# A helical minibinder against ACP phosphodiesterase

A phenylalanine near the N terminus marks the binding site on this ACP phosphodiesterase from a Gammaproteobacteria bacterium. It belongs to a largely helical surface where nonpolar side chains lie among several glutamates.

Target sequence: MNHLAHFFLAEENGELLVGSFLGDFIKGRLKGERSTAIENGIRLHRAIDAYTDRHTITRTSQQRYEDRFRRFSGIMTDVIFDHFLAIHWREYHCEELQTFSNTTFSTLSQNREQLPPFAIKAYEGMQCSNALLNYRDPESIERSFRYLSGRLRRDNPLAEAYGQFLANRDELESDFIEFFPELAQFTLNWIADSDRRSAINKECK

Starting minibinder, 82 residues: SSKRQKKYIKLAKEILEITGVPTRFFRVFLRYMERLVEKLEENEDDPEAQEKIEAKFERMLKLFFETLRIELAARRARRRRR

Predicted structure:
């Protein structure tokens, strides 16, 4: 999943949201360098991505593109699914997307000390450009693909991928709408299990 | 028709109001179930499509209540620790 989906799924707890954002930037084993709640957010981000990558519906979505995009089908689907989350936002959340975006970046700003410099640069760039709101515009998908294409060291087809969204829009939207409830259940169950595990560990000590 | 499915959605919404659980995850289930009702109405003259859509609705309704059970159990556990 991409930024908007991860923020939506981690919204209930500010430290969980901060940790989920860090999941794009912190690699490898977690060593207790941050609070337990922030490290749990990193684990949640990784669990969401692992669940998403293995899910039958998202695999079907990834197979809708031409073969030359196959190695990029995961990131293409993640970008496209954030677009569908943004345009269906009022069906999923009682607050306007702009208000949610403002609260999200305020939470990140309040925890700035926990963020490495490139994570700070990333969220400030997203905040300044109003990136989460722009996901409602389908042309944001094209801009995201061109940006990601330019960041890869090797020649790649990503700058040409917008046509794959246009050709498969209705099917990909149907896939997202069917998938997202299952991801929401997975996430809620993961958070509940994490809370229960923490309570048991305290009692054993 | 889709009267039975609409009745289940209405019941699910009432249960959310009574229990007071956080609603954002549950709105995701409700949105999909409402879309399935729309598809049932668009395909009233296709019994094979009706059967497939009804099966998806039943699966999603089960998922809704499983998720609710998990949340209610978690809330009860948090109250005991306070």
């Amino acid at each position: 999943m991409n930024h908007l989906a991860h923020f939506f799924l981690a919204e209930e707890n500010g430290e969980l949201l901060v940790g989920s954002f860090l999941g794009d930037f912190i690699k490898g084993r977690l060593k207790g360098e941050r609070s337990t709640a922030i490290e749990n957010g990193i684990r949640l981000h990784r669990a969401i991505d692992a669940y998403t990558d293995r899910h039958t519906i998202t695999r079907t979505s990834q197979q809708r593109y031409e073969d030359r995009f196959r190695r990029f089908s995961g990131i293409m689907t993640d970008v496209i699914f954030d677009h569908f989350l943004a345009i269906h936002w009022r069906e999923y959340h009682c607050e306007e997307l702009q208000t949610f975006s403002n609260t999200t970046f305020s939470t990140l700003s309040q925890n700035r000390e926990q963020l490495p410099p490139f994570a700070i640069k990333a969220y400030e760039g997203m905040q300044c450009s109003n990136a989460l709101l722009n996901y409602r515009d389908p042309e944001s998908i094209e801009r995201s693909f061109r940006y990601l294409s330019g960041r890869l060291r090797r020649d790649n087809p990503l700058a040409e991928a917008y046509g794959q969204f246009l050709a498969n829009r209705d099917e990909l939207e149907s896939d997202f709408i069917e998938f997202f409830p299952e991801l929401a259940q997975f996430t809620l169950n993961w958070i509940a299990d994490s809370d229960r595990r923490s309570a048991i560990n305290k009692e054993c000590k | 028709s889709s009267k039975r499915q609409k009745k289940y959605i209405k019941l699910a919404k009432e249960i959310l109001e009574i229990t007071g659980v956080p609603t954002r995850f549950f709105r995701v289930f409700l949105r999909y179930m409402e879309r399935l009702v729309e598809k049932l109405e668009e395909n009233e003259d296709d019994p094979e499509a009706q059967e497939k859509i009804e099966a998806k609705f039943e699966r999603m309704l089960k998922l809704f209540f499983e998720t609710l059970r998990i949340e209610l159990a978690a809330r009860r556990a948090r109250r005991r620790r306070r």

All structures and binding changes described here are computed by a model, and none is measured. The binder's second helix lies against target Phe8, Tyr92 and Pro181, while its third follows the target from Pro181 to Ala199. Each trial makes substitutions in the working design, the best binder so far.

## The two contacting helices

Trial 1 makes R35F in the second helix, where the arginine rests against target Ile177. If R35F is introduced, the prediction is essentially no change in binding, and it is not kept. The phenylalanine retains that contact and reaches target Ser174, while binder Ile70 and Arg81 lose contacts. A ring can apparently stand in for the arginine's aliphatic stem.

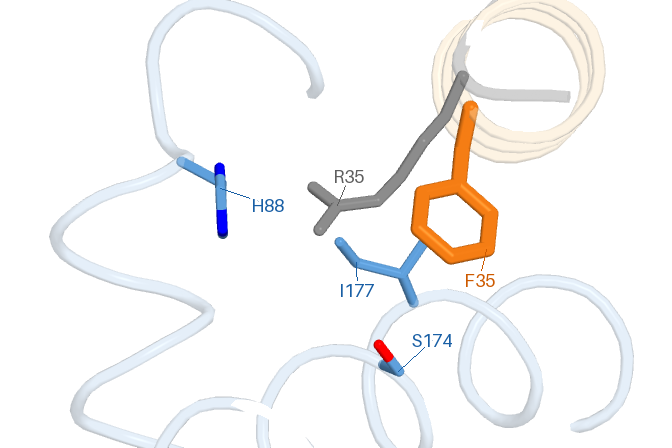
R35F beside target His88, Ser174 and Ile177, with the old side chain gray, the new one orange and target residues blue. The close-ups each come from a single predicted structure, whose polar contacts are dashed; the text goes by what most predictions agree on, which may be fewer bonds.

Trial 2 combines V21I/E66D/I70V. Binder Val21, in a loop, has no steady target contact; in the third helix, Glu66 grazes target Gln185 and Ile70 lies against target Leu188 and Asn189. Scoring the set suggests poorer binding, so it is discarded. Ile21 and Asp66 behave like their predecessors, Val70 only brushes target Asn189 and Ala192, and binder Arg27 loses a hydrogen bond to the backbone of target Glu91. These losses may outweigh contacts gained by binder Phe29 and Arg35, but no single substitution can be blamed.

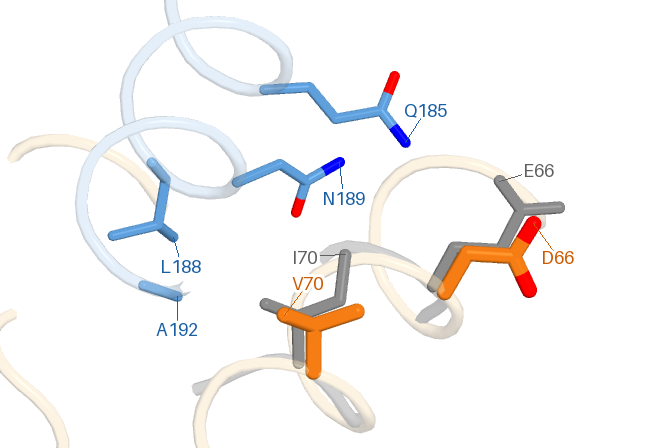
I70V and E66D with target Gln185, Leu188, Asn189 and Ala192.

Trial 3 combines R24H/F25L/E58D. Early in the second helix, Arg24 forms salt bridges with target Glu11 and Glu12 and hydrogen bonds to the backbone of target Phe8 and Leu9. Phe25 touches target Leu9, Ala184, Thr187 and Leu188, while Glu58, in the third helix, has no steady partner. Against the target, this form is predicted to perform better than the working design, and replaces it.

His24 gives up the salt bridges but still touches target Phe8 and Glu11 and bonds to the Phe8 backbone. Leu25 meets target Phe8, Leu9 and Leu188, and binder Val28 and Phe29 now reach target Ala184. Smaller side chains may let the helix seat more closely, although their separate contributions are unknown.

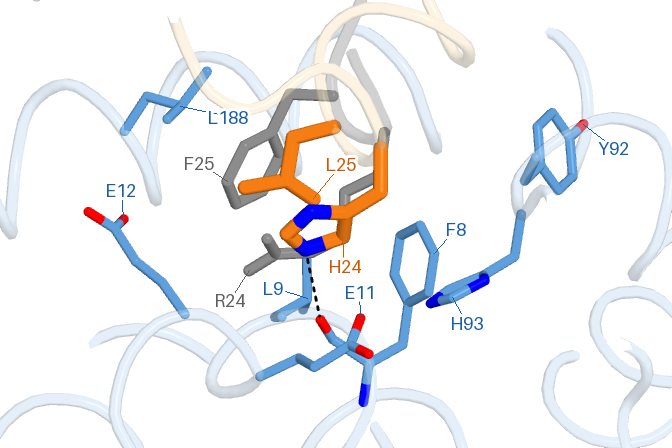
R24H and F25L among target Phe8, Leu9, Glu11, Glu12 and Leu188.

Trial 4 makes L63I in the third helix, where the leucine lies against target Gln185. Checked in silico, it looks like an upgrade and is carried forward. Isoleucine touches the same glutamine, and binder Thr67 ceases to. The β-branched shape may fit better, but the contacts do not explain the gain.

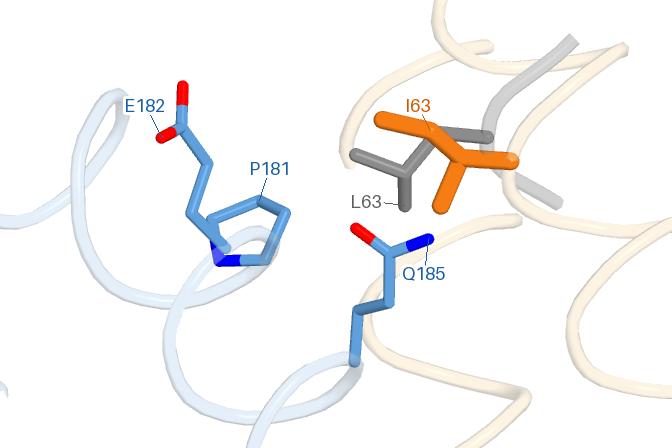
L63I beside target Pro181, Glu182 and Gln185.

## The periphery

Trial 5 makes R81A near the binder's C terminus, where the arginine touches target Ala199. For R81A, predicted binding is steady, and the working design stands. Alanine preserves the contact, suggesting that the long, charged side chain adds little here.

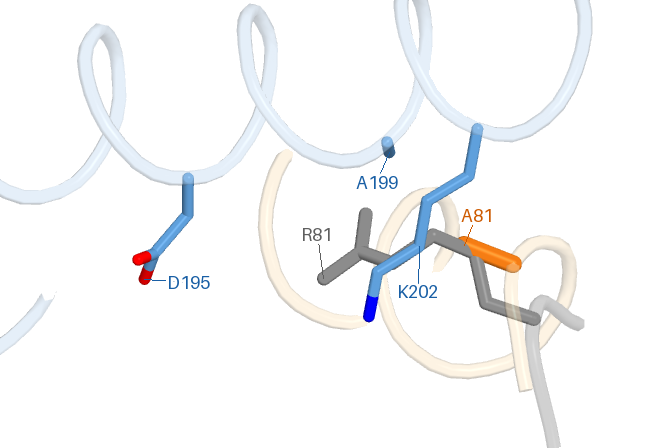
R81A with target Asp195, Ala199 and Lys202.

Trial 6 makes E42A at a second-helix position with no lasting target contact. Following E42A, the modelled complex is about equally stable, and the substitution is set aside. Alanine likewise has no partner, which probably explains the tolerance.

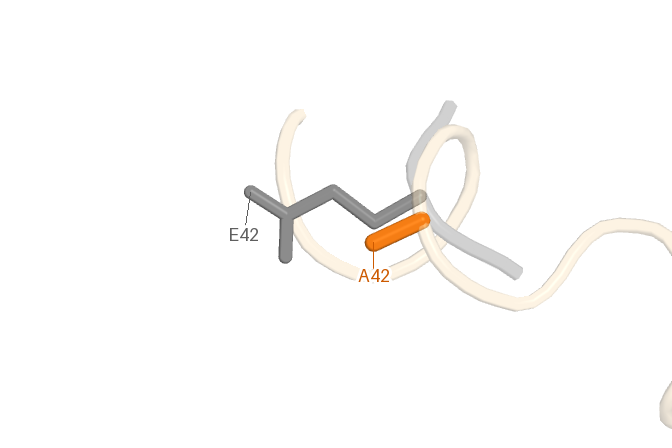
E42A, with no target residue near enough to draw.

Trial 7 makes I70V alone; the isoleucine now only skims target Asn189 and Ala192. If I70V is introduced, the computed verdict is no appreciable change, so isoleucine stays. Valine skims the same residues, and binder Thr67 gains a hydrogen bond to target Gln185. One methyl group seems to matter little at so marginal a contact.

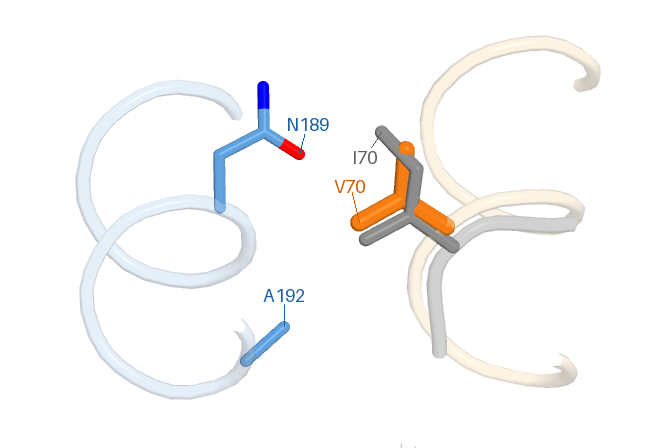
I70V beside target Asn189 and Ala192.

Trial 8 makes E38R, replacing a second-helix glutamate that does not steadily engage the target. Scoring E38R suggests unchanged binding, and it is not adopted. The arginine finds no partner either, although binder Arg31 and Thr67 gain hydrogen bonds. The position is probably too remote to exploit the target's acidic residues.

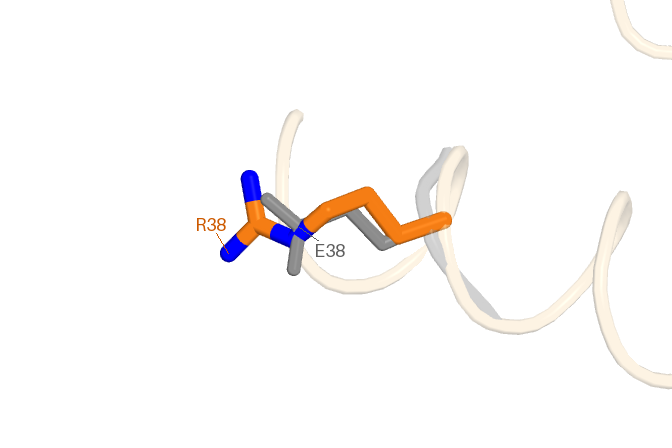
E38R, with no target residue within drawing range.

## The central patch and its flanks

Trial 9 combines F26M/R27H/K56F. In the second helix, Phe26 touches target Leu188, and Arg27 lies against target Tyr92 and His93 while hydrogen bonding to the backbone of target Arg90 and Tyr92. Lys56, in the third helix, pairs with target Glu178. This form is predicted to perform far worse than the working design and is rejected. The model cannot place it reliably on the target, so its contacts are unknown. Histidine may be too short for the backbone bonds, and phenylalanine cannot form a salt bridge, but the cause is unresolved.

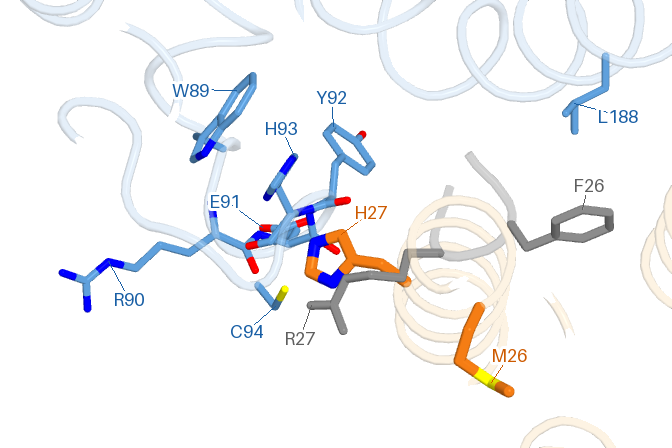
R27H and F26M, overlaid on the earlier design's pose, with target Arg90, Tyr92, His93 and Leu188.

Trial 10 combines H24V/R59Y/T67Y. His24 touches target Phe8, Glu11, Glu12 and His93; in the third helix, Arg59 pairs with target Glu182 and Thr67 meets target Leu188. In silico, this looks like a large downgrade, and it is dropped. Val24 retains only target Phe8 and His93, Tyr59 loses the salt bridge, and Tyr67 spreads over target Gln185, Leu188 and Asn189, hydrogen bonding to the last. Binder Lys39 gains a salt bridge, but Phe26 and Phe29 lose nonpolar contacts. Together the substitutions may unseat the second helix.

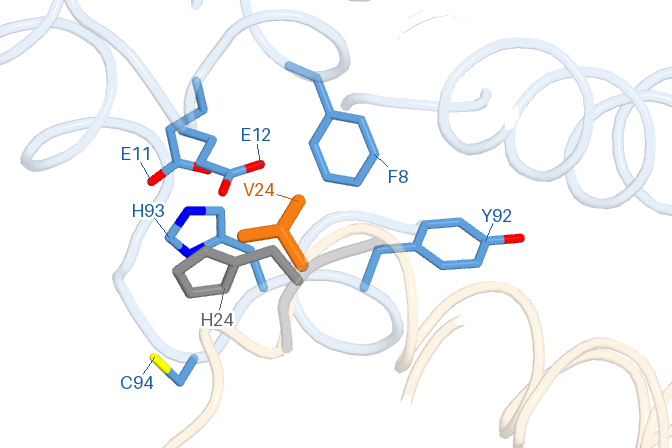
H24V among target Phe8, Glu11, Glu12 and His93.

Trial 11 makes E66D alone, at a glutamate that now lacks a steady target contact. For E66D, computed binding holds level, and glutamate stays. Aspartate makes no contact either. Since E66D and I70V are each tolerated, the result of trial 2 may reflect V21I, the combination, or the earlier design in which it was made.

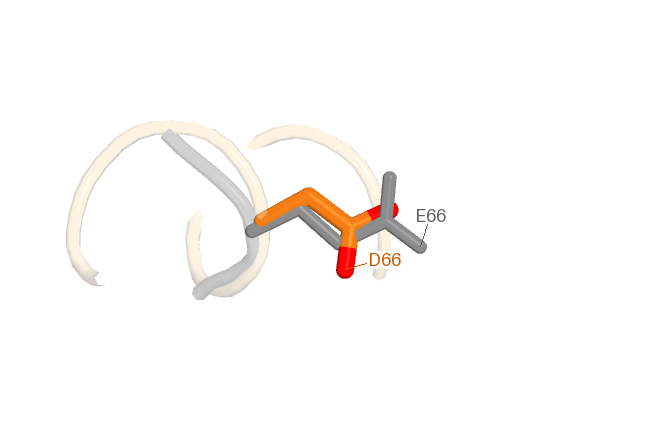
E66D, with no target residue close enough to show.

Trial 12 combines V28I/R35Y/I63H. Val28 sits among target Phe8, Tyr92, Phe180, Pro181 and Ala184. Arg35 touches target Ile177, hydrogen bonds to target His88 and pairs with target Glu91, while Ile63 meets target Gln185. Following these substitutions, the modelled complex is much less stable, and none is kept. Ile28 has the same neighbours, Tyr35 retains only target Ile177, and His63 adds a hydrogen bond to target Gln185. Binder His24 and Leu25 lose target Glu11 and Leu9, respectively. Isoleucine may overfill the pocket, although this trial does not isolate it.

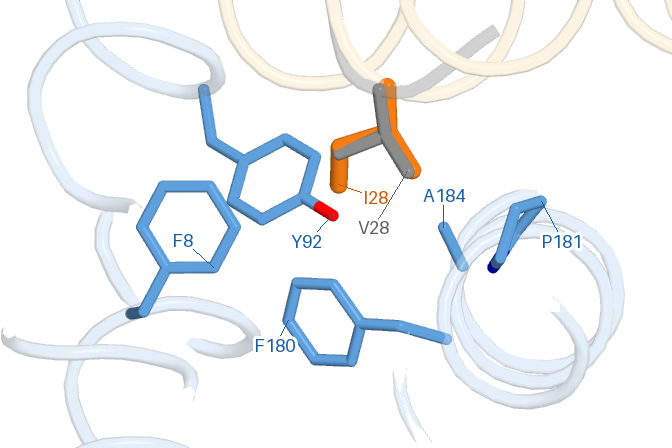
V28I among target Phe8, Tyr92, Phe180, Pro181 and Ala184.

## The polar edges

Trial 13 makes E71R in the third helix, where the glutamate grazes target Leu188. If E71R is introduced, binding is expected to stay about the same, and the working design is retained. Arginine forms a salt bridge with target Glu12, and binder Leu25 reaches target Thr187. The cost of desolvating and ordering the charged pair may cancel its attraction.

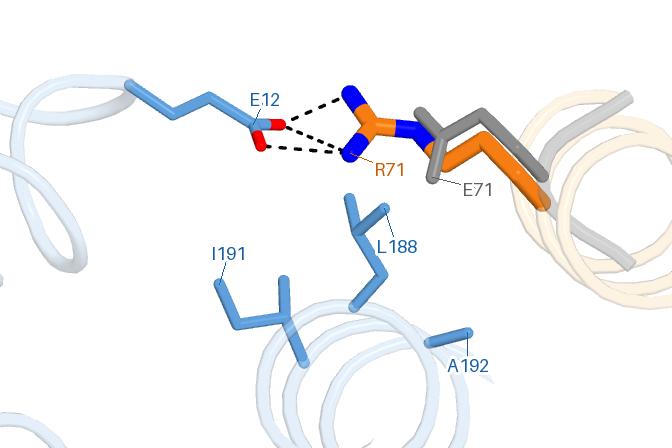
E71R with target Glu12, Leu188, Ile191 and Ala192.

Trial 14 makes R78K late in the third helix, where the arginine forms a salt bridge with target Asp195. Scoring R78K suggests unchanged binding, so arginine stays. Lysine makes the same bridge, and either cation appears to serve.

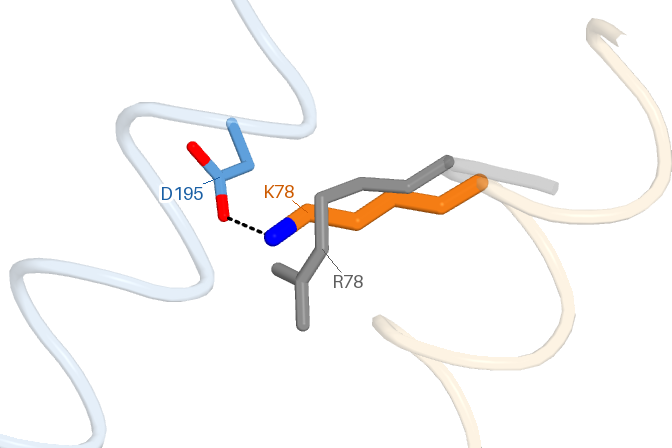
R78K beside target Asp195.

Trial 15 combines R35W/A74S/R78Y. Arg35 engages target His88, Glu91 and Ile177, Ala74 in the third helix rests on target Ala192, and Arg78 pairs with target Asp195. This form is predicted to perform on a par with the working design and is not adopted. Trp35 lies against target Ile177 and Glu178, Ser74 brushes target Ala192 and Asp195, and Tyr78 has no steady partner. Either the lost salt bridges contribute little, or the tryptophan's packing compensates.

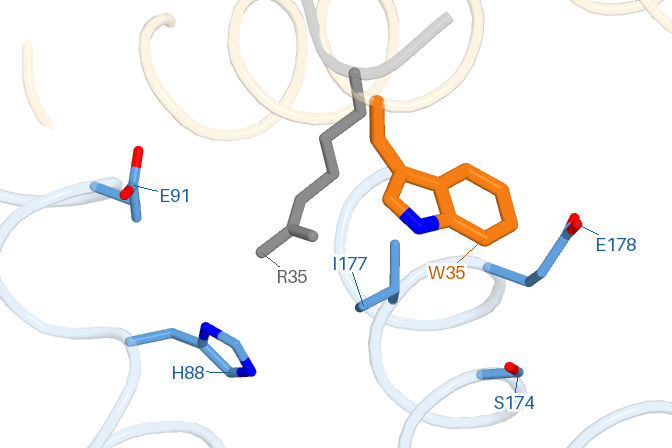
R35W with target His88, Glu91, Ile177 and Glu178.

Trial 16 makes I63K, replacing the isoleucine against target Gln185. Checked in silico, it looks neutral, and isoleucine stays. Lysine and binder Thr67 both touch and hydrogen bond to that glutamine, while binder Arg59 loses its salt bridge with target Glu182. These changes may offset one another.

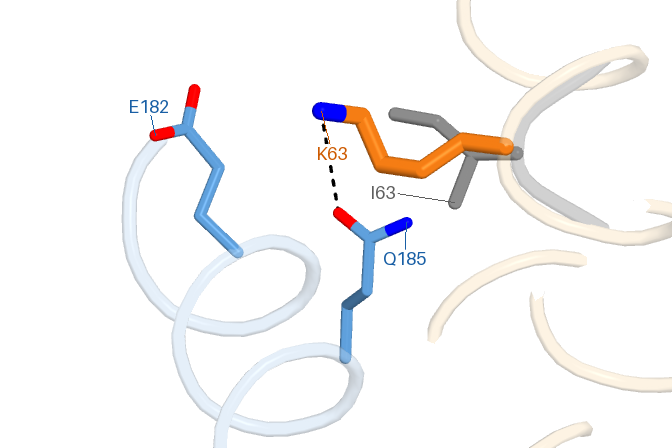
I63K beside target Glu182 and Gln185.

## The interface as a whole

The best design is the one from trial 4. It carries R24H/F25L/E58D/L63I and is predicted to bind far better than the start, with a confidently modelled interface.

Final sequence: SSKRQKKYIKLAKEILEITGVPTHLFRVFLRYMERLVEKLEENEDDPEAQEKIEAKFDRMLKIFFETLRIELAARRARRRRR

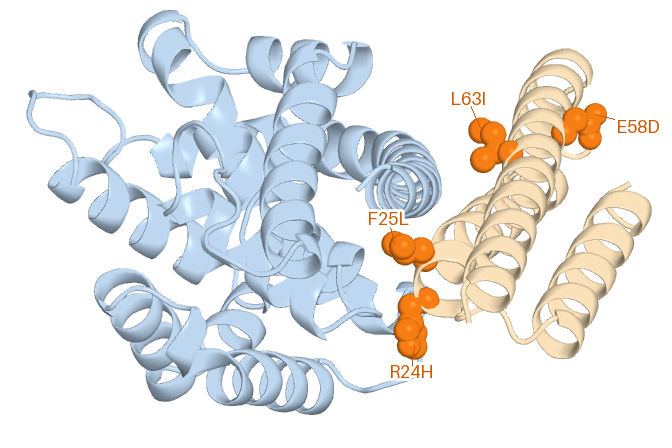
The final complex, with the target pale blue, the binder pale orange and side chains that differ from the start as orange spheres.

The predictions favor a closely fitted second helix. Binder Val28 occupies the pocket formed by target Phe8, Tyr92, Phe180, Pro181 and Ala184, supported by aromatic binder residues at 26, 29 and 32. Histidine at 24 and leucine at 25 suit the surface around target Phe8, although they were introduced only together with E58D. Arginine at 27 supplies hydrogen bonds to the target backbone. On the third helix, isoleucine at 63 is favored over leucine against target Gln185, with lysine about as good, and cations at 56 and 59 complement target Glu178 and Glu182.

Binder positions 35, 38, 42, 66, 70, 71, 74, 78 and 81 each tolerate some change, and an added salt bridge or hydrogen bond need not improve predicted binding. The predictions most disfavor the combinations containing H24V, F26M/R27H or V28I. Each also alters other positions, but together they argue against changes that crowd the central pocket or weaken the second helix's contacts around it.